A tyrosine flanked by arginines on one helix marked this site on the HTH HARE-type domain-containing protein from Acidimicrobiales. Beside it lay a strand and a short, largely nonpolar stretch rich in alanine. All structures and effects on binding described here came from prediction, with nothing measured at the bench.

Target sequence: MEPMPIRGLLLRRAVLGVLLRERGSMTVAEVVSELHARGVTTSAATHKPPNAVVADLLGYQVRIGRVVRIRRGVYSAMPAAFSRTTKWRCLHWQDGLPTSHEF

Starting minibinder, 75 residues: EEDEEDEAEFEADAAEMSLDDLRRMLAGTARQYRELYLELLAKGNVDDADSVAEQFRAYRRKMRRAIRRQAREQQ

Computed backbone of the complex, before any changes:
Amino acid sequence: MEPMPIRGLLLRRAVLGVLLRERGSMTVAEVVSELHARGVTTSAATHKPPNAVVADLLGYQVRIGRVVRIRRGVYSAMPAAFSRTTKWRCLHWQDGLPTSHEF
Amino acid sequence: EEDEEDEAEFEADAAEMSLDDLRRMLAGTARQYRELYLELLAKGNVDDADSVAEQFRAYRRKMRRAIRRQAREQQ
Repeated sequence: MEPMPIRGLLLRRAVLGVLLRERGSMTVAEVVSELHARGVTTSAATHKPPNAVVADLLGYQVRIGRVVRIRRGVYSAMPAAFSRTTKWRCLHWQDGLPTSHEF
Repeated sequence: EEDEEDEAEFEADAAEMSLDDLRRMLAGTARQYRELYLELLAKGNVDDADSVAEQFRAYRRKMRRAIRRQAREQQ
């Protein structure tokens, strides 16, 4: 039951928020580890392990320029490519989590 | 489908920014990509640097398109 599965826009903001707080690049495994440390994980509905789900998500973010792929499996955020509002939403992604399930 | 959602999110952000804001965003992003590119070259990671430059050019095309669209709408 722990960690809590998340998906969709919340998962996207969580992954981007993790990268935005990092001053360097992160591997996919490091991103997943940070999500788990924050009590969340990817949804099992896709039948894919968390690393695969996060890697797929990051590939789409590279297309729009918010994330750069340094090399396979290694990503960095490009903060200047975020609007102020989108950046704030990503940095504050945990505000979207339900609070009652943490017990 | 996910590609279409990501493209729509990019366009929605751009549509709510002024022309000056878009130009400042492109300039700032260009500086960040250049810094990363130069760092990779300094480390000897030439293939990675080339990939980063290609990623910036793709982003620049999208941003220039958004800037042109916004400029037309302000007339």

The binder's acidic first helix faced target Arg12, Tyr60 and Arg66. Its second helix crossed target Met78, Ala80 and Ala81, and its third followed the strand around Val68. Every swap below was made in the binder.

The variant p.Glu2Arg/p.Leu40Tyr was strongly disfavored by the calculation. Glu2 had made no lasting contact, Leu40 had only grazed target Ile70, and the variant could not be placed reliably. Positive charge near the target's arginines or a bulky ring near Ile70 might have been responsible.

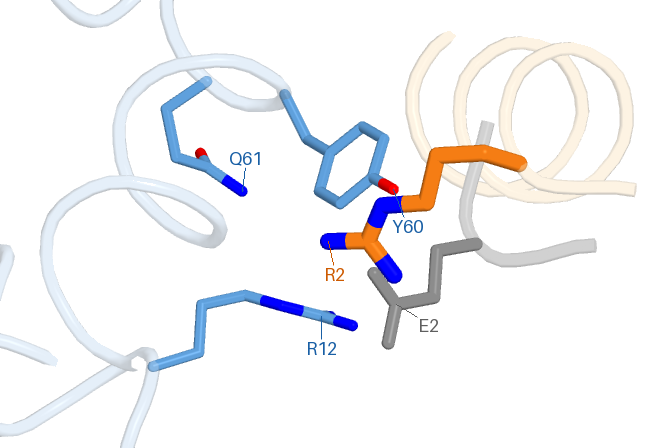
The p.Glu2Arg swap overlaid on the earlier pose near target Arg12, Tyr60 and Gln61, with the old side chain gray, the new one orange and target residues blue. In every panel, a dashed line is a polar contact in that particular model; the description keeps to bonds found in a majority of the models.

The calculation disfavored p.Asp13Gly/p.Tyr33Met/p.Leu40Ile. Met33 still lay against target Val68 and Met78, and Ile40 reached Ile70. Glycine, however, gave up Asp13's salt bridge to target Arg66, hydrogen bond to Thr86 and contact with Ser83. That loss, together with glycine's poor helix propensity, seemed the likeliest cause.

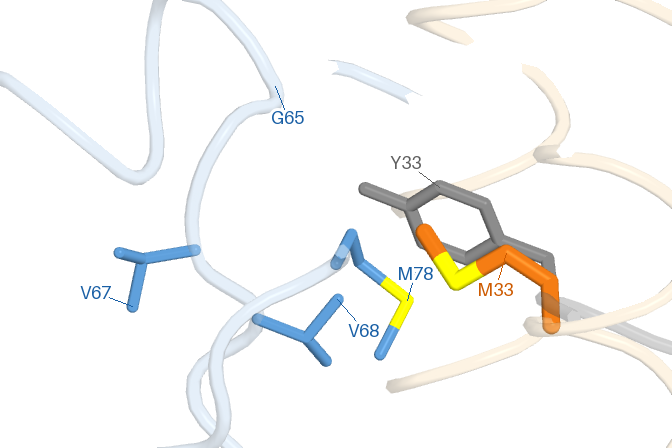
The p.Tyr33Met swap beside target Gly65, Val68 and Met78.

Next, p.Glu2Leu/p.Thr29Trp was expected to hurt badly. Leu2 merely brushed target Arg12 and Tyr60. Thr29 had hydrogen-bonded to the backbone of target Ala80 and Ala81; tryptophan instead leaned on Met78 and Ala81 and bonded to the Gly65 backbone. The large ring probably substituted poorly for a small, well-placed hydroxyl.

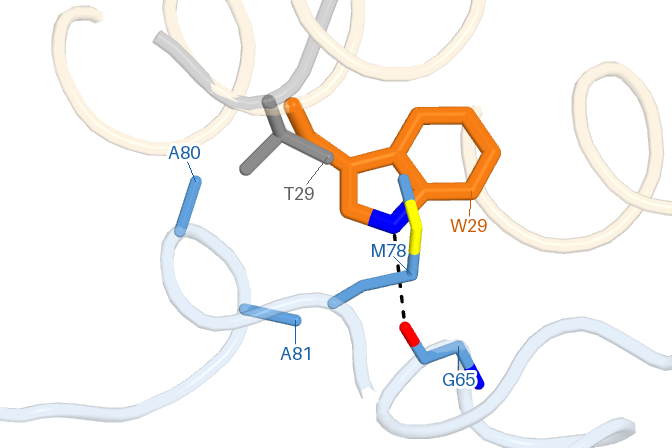
The p.Thr29Trp swap among target Gly65, Met78, Ala80 and Ala81.

With p.Asp6Asn/p.Leu40Val, the prediction was essentially unchanged. Asn6 traded the salt bridge to target Arg12 for hydrogen bonds to Arg12 and Gln61 and some contact with Tyr60, while Val40 stayed at the fringe of Ile70. The charge at position 6 appeared dispensable.

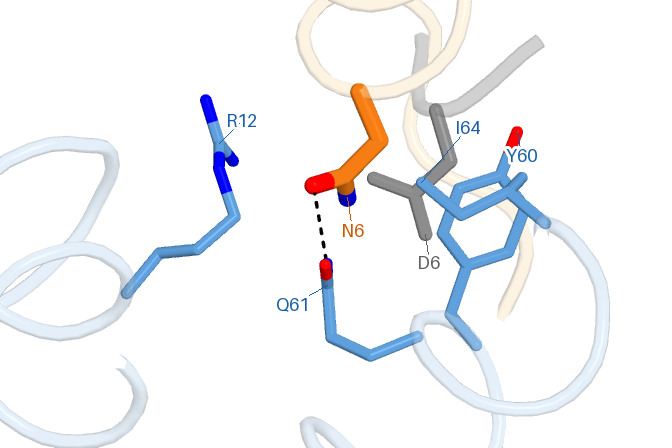
The p.Asp6Asn swap near target Arg12, Tyr60, Gln61 and Ile64.

On its own, p.Leu40Ile was neutral in the calculation. Isoleucine settled against target Ile70, but salt bridges from binder Glu5 to target Arg12 and from binder Asp48 to target Arg71 disappeared, perhaps cancelling the gain.

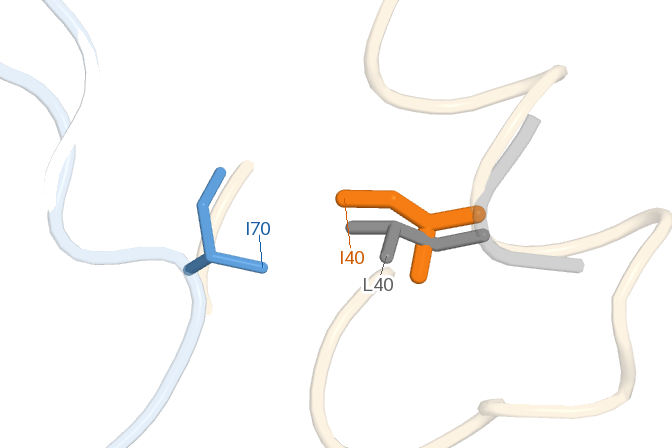
The p.Leu40Ile swap next to target Ile70.

The pair p.Met25Glu/p.Thr29Val was heavily disfavored, and the model found no dependable binding arrangement. Met25 had rested on target Ala81, a poor partner for a carboxylate. Valine matched threonine in shape but lacked the hydroxyl to bond with the target backbone. Either change could have done the damage.

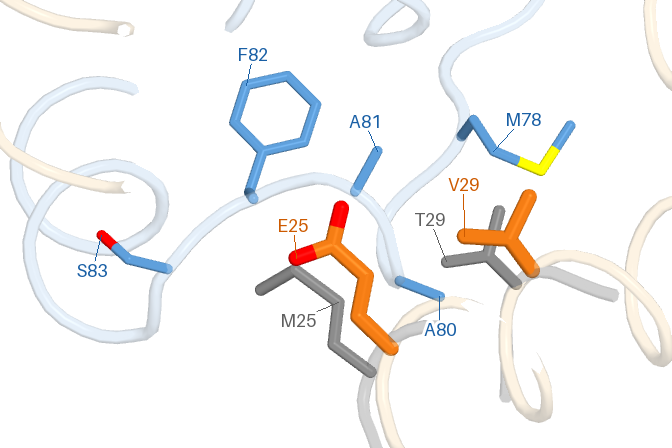
The p.Met25Glu/p.Thr29Val swaps near target Met78, Ala80, Ala81 and Phe82.

The swaps p.Glu7Ser/p.Gln32Ser/p.Asp48Asn/p.Gln55Phe were expected to hurt severely, and the complex became uncertain. Glu7 had been uninvolved, but Gln32 had bonded to the backbone of target Ala80, Asp48 had paired with Arg71, and Gln55 had bonded to the Arg69 backbone. Shortening, neutralizing and replacing these polar groups together left no way to assign blame.

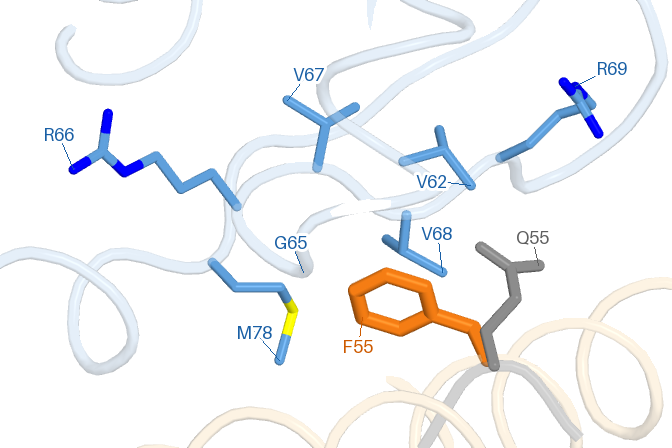
The p.Gln55Phe swap beside target Val62, Val68 and Arg69.

The calculation favored p.Glu5Asp/p.Asp6Val, which became the working design. Both salt bridges to target Arg12 were lost: Asp5 found no regular partner, and Val6 lay against Tyr60 and Ile64. A small nonpolar side chain plausibly suited that ring and aliphatic neighbor better than a carboxylate had.

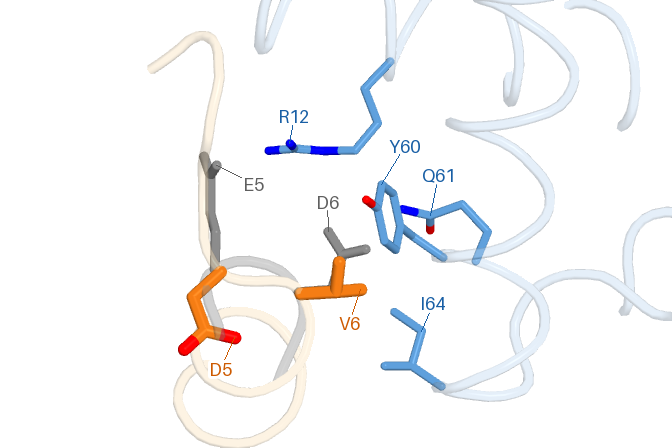
The p.Glu5Asp/p.Asp6Val swaps near target Arg12, Tyr60 and Ile64.

Against that design, p.Glu9Phe/p.Ser51His was expected to hurt. Phe9 contacted target Ile64 and Arg66 but surrendered Glu9's salt bridges to Arg12 and Arg66. His51, like the serine, only skimmed the target strand. The added nonpolar contact may not have repaid the lost charge pairing.

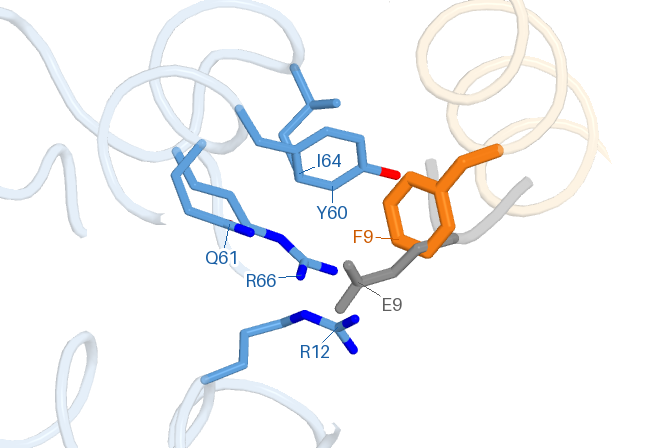
The p.Glu9Phe swap among target Arg12, Ile64 and Arg66.

The variant p.Glu9Gln/p.Met25Leu/p.Gly28Val/p.Lys62Ile was sharply disfavored and yielded no trustworthy complex. It removed Glu9's charge and altered Met25, which had lain on target Ala81 and Ser83. It also put branched side chains where Gly28 had just approached target Ala80, and Lys62 had approached Arg63 and Ile64. Crowding was possible, but the individual effects were unresolved.

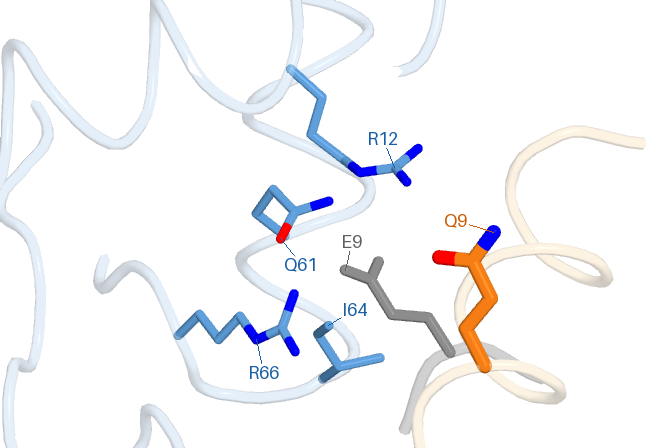
The p.Glu9Gln swap overlaid on the earlier pose near target Arg12, Ile64 and Arg66.

For p.Glu9Gly/p.Thr29Ile/p.Tyr33Leu, the calculation was strongly unfavorable, with no credible docking. Glu9's carboxylate, Thr29's hydroxyl and the Tyr33 ring over target Val68 and Met78 all went at once. Every replacement of Thr29 had accompanied a large setback, although always alongside other swaps.

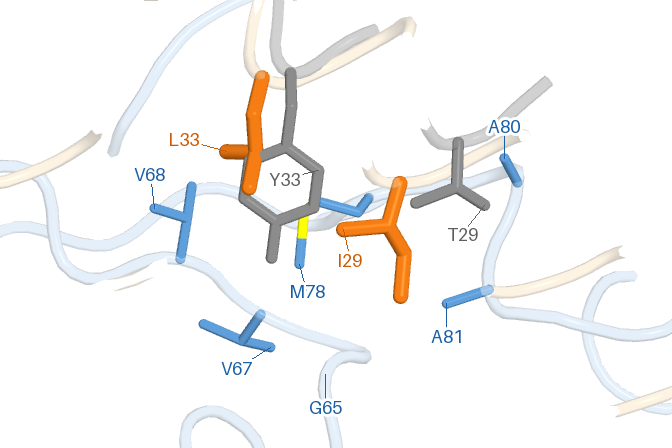
The p.Thr29Ile/p.Tyr33Leu swaps near target Val68, Met78, Ala80 and Ala81.

The combination p.Asp3Glu/p.Val6Ala/p.Gln32Glu was expected to help and was carried forward. Asp3 had been idle in the working design, whereas the longer Glu3 reached target Tyr60 and formed a salt bridge with Arg63. Ala6 kept Tyr60 but let go of Ile64. Glu32 preserved the bond to the Ala80 backbone and spread onto Met78 and Pro79. Extra reach at position 3 and a closer fit at 32 could both have contributed.

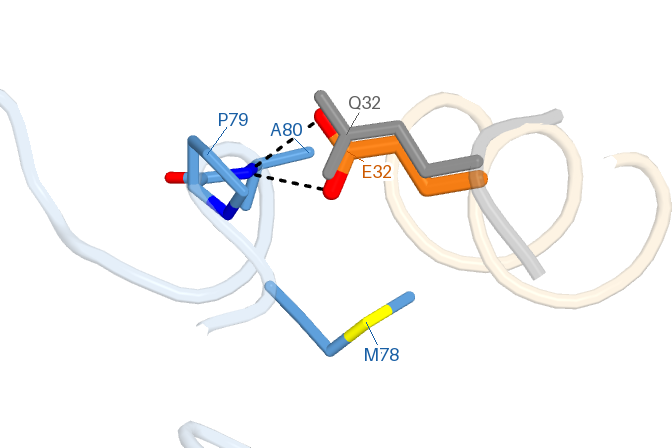
The p.Gln32Glu swap against target Met78, Pro79 and Ala80.

The single swap p.Met17Gln was favored by the calculation and joined the working design. In the loop after the binder's first helix, methionine had hardly reached target Ser83, while glutamine sat against it. An amide probably suited this polar edge better. Contacts elsewhere, including binder Tyr33's bond to the target Gly65 backbone, were lost, so the explanation remained partial.

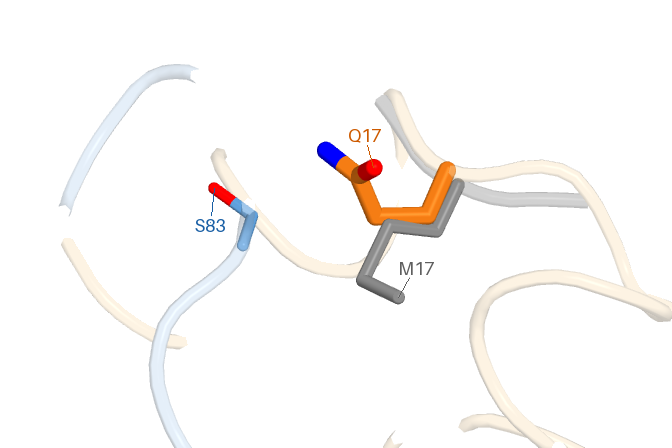
The p.Met17Gln swap next to target Ser83.

The prediction scarcely moved for p.Glu9Lys/p.Tyr59Leu, and neither swap was kept. Lys9 exchanged the salt bridge with target Arg66 for contact with Ile64, while Leu59 retained Gly65 but lost Ala81. Binder Ala6 gained contact with target Tyr60 and Arg63 as other contacts slipped. Since even a charge reversal was tolerated here, Glu9's salt bridge did not look essential.

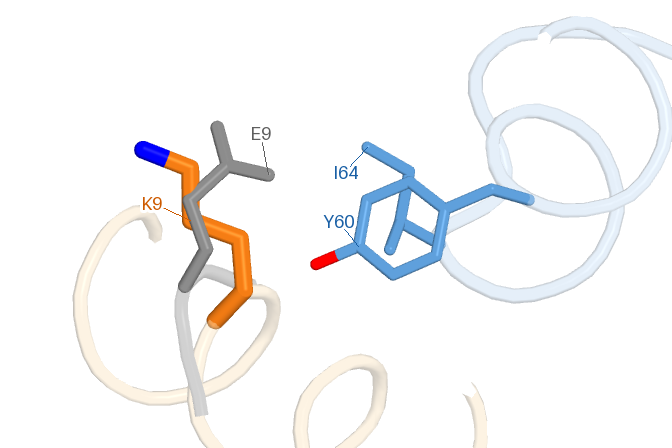
The p.Glu9Lys swap near target Tyr60 and Ile64, with the old binder overlaid on the new pose.

Taken alone, p.Met25Lys was expected to hurt. Methionine had by then been lying on target Phe82 and Ser83; lysine touched Ala81 instead. The binder's first helix also rearranged its contacts, with Glu2 losing target Arg12 and Tyr60. A charged tip was presumably a poor replacement for a thioether against the phenyl ring.

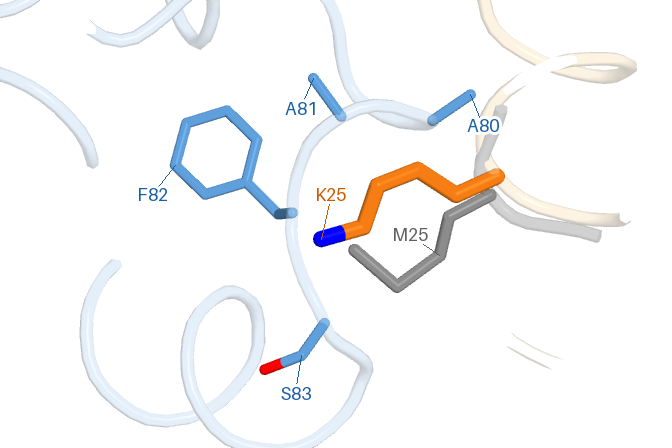
The p.Met25Lys swap beside target Ala81, Phe82 and Ser83.

The calculation strongly disfavored p.Glu2Ala/p.Phe10Tyr/p.Gln17Leu/p.Met25Gln. Ala2 lost the glutamate's salt bridge to target Arg12 and its contact with Tyr60, though Tyr10 stayed on Ile64. Leu17 drew back from Ser83, and Gln25 left Phe82 for the Ala81 backbone. Binder Thr29 also lost its bond to target Ala80. The result agreed with the single swaps at 17 and 25, without isolating either.

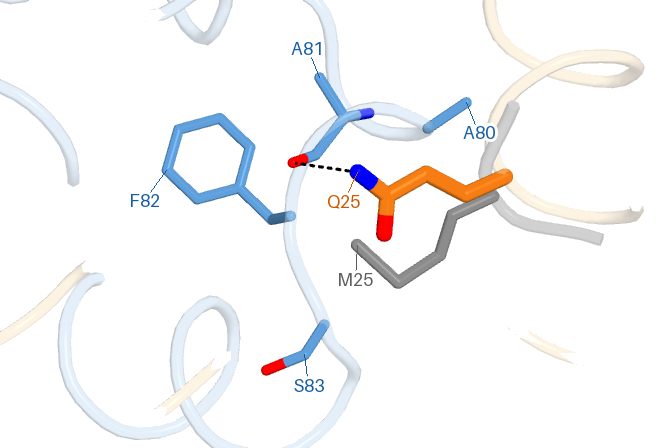
The p.Met25Gln swap near target Ala80, Ala81, Phe82 and Ser83.

The swaps p.Asp5Glu/p.Leu36Val/p.Val46Leu/p.Tyr59Phe were expected to help and were kept. The restored Glu5 only brushed target Arg12, Val36 withdrew from Val68, and Leu46 stayed off the target. Phe59 covered Gly65 and Ala81 as tyrosine had. The gains lay elsewhere: binder Tyr33 regained the target Gly65 backbone, Leu40 met Ile70, and Asp48 met Arg71. The helices may have seated better, but the swapped residues' own contacts did not explain the improvement.

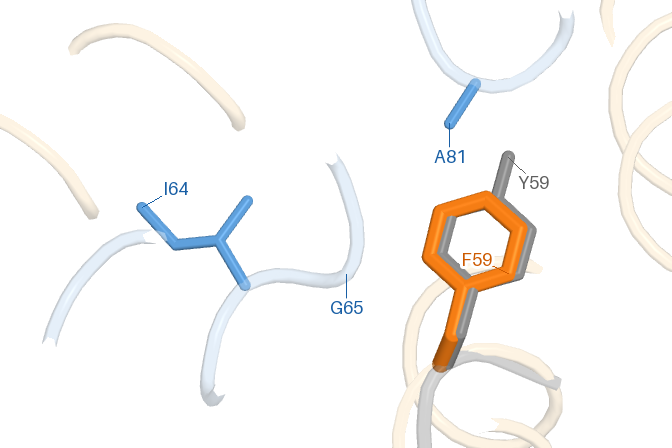
The p.Tyr59Phe swap beside target Ile64, Gly65 and Ala81.

This was the best design of the run, predicted to be far better than the start and to form a confidently modelled interface. Its net changes were p.Asp3Glu/p.Val46Leu and p.Leu36Val/p.Tyr59Phe, together with p.Asp6Ala, p.Met17Gln and p.Gln32Glu.

Final sequence: EEEEEAEAEFEADAAEQSLDDLRRMLAGTAREYREVYLELLAKGNLDDADSVAEQFRAFRRKMRRAIRRQAREQQ

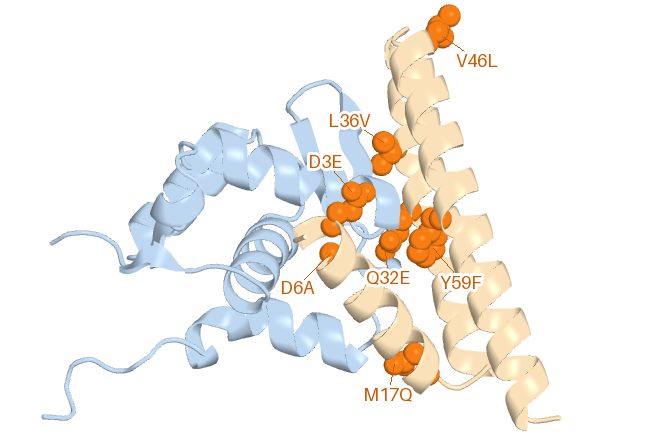
The final complex, with the target pale blue, the binder pale orange and side chains that differ from the start shown as orange spheres.

Overall, the predictions favored a binder that met the target's arginines with acids: Glu2 at Arg12, Glu3 at Arg63 and Asp13 at Arg66, where Glu9 also paired but was more negotiable. Between them, they favored a small nonpolar residue at binder position 6, near target Arg12 and Tyr60, while Phe10 covered target Ile64.

Along the target stretch from Met78 to Ser83, the favored designs offered Thr29's hydroxyl and Glu32 to the backbone, a flexible nonpolar Met25 to Phe82, and a polar Gln17 to Ser83. Binder Tyr33, Val52 and Phe59 covered the patch around target Gly65, Val68 and Ala81, and Gln55 bonded to the backbone of target Arg69. Position 40 tolerated leucine, isoleucine or valine.

The clearest thing to avoid was lysine in place of Met25, and the predictions preferred glutamine to methionine at 17. On the weaker evidence of combined swaps, they also argued against removing Thr29's hydroxyl, replacing Glu2, putting glycine at 13, or stripping several polar contacts from the second and third helices at once.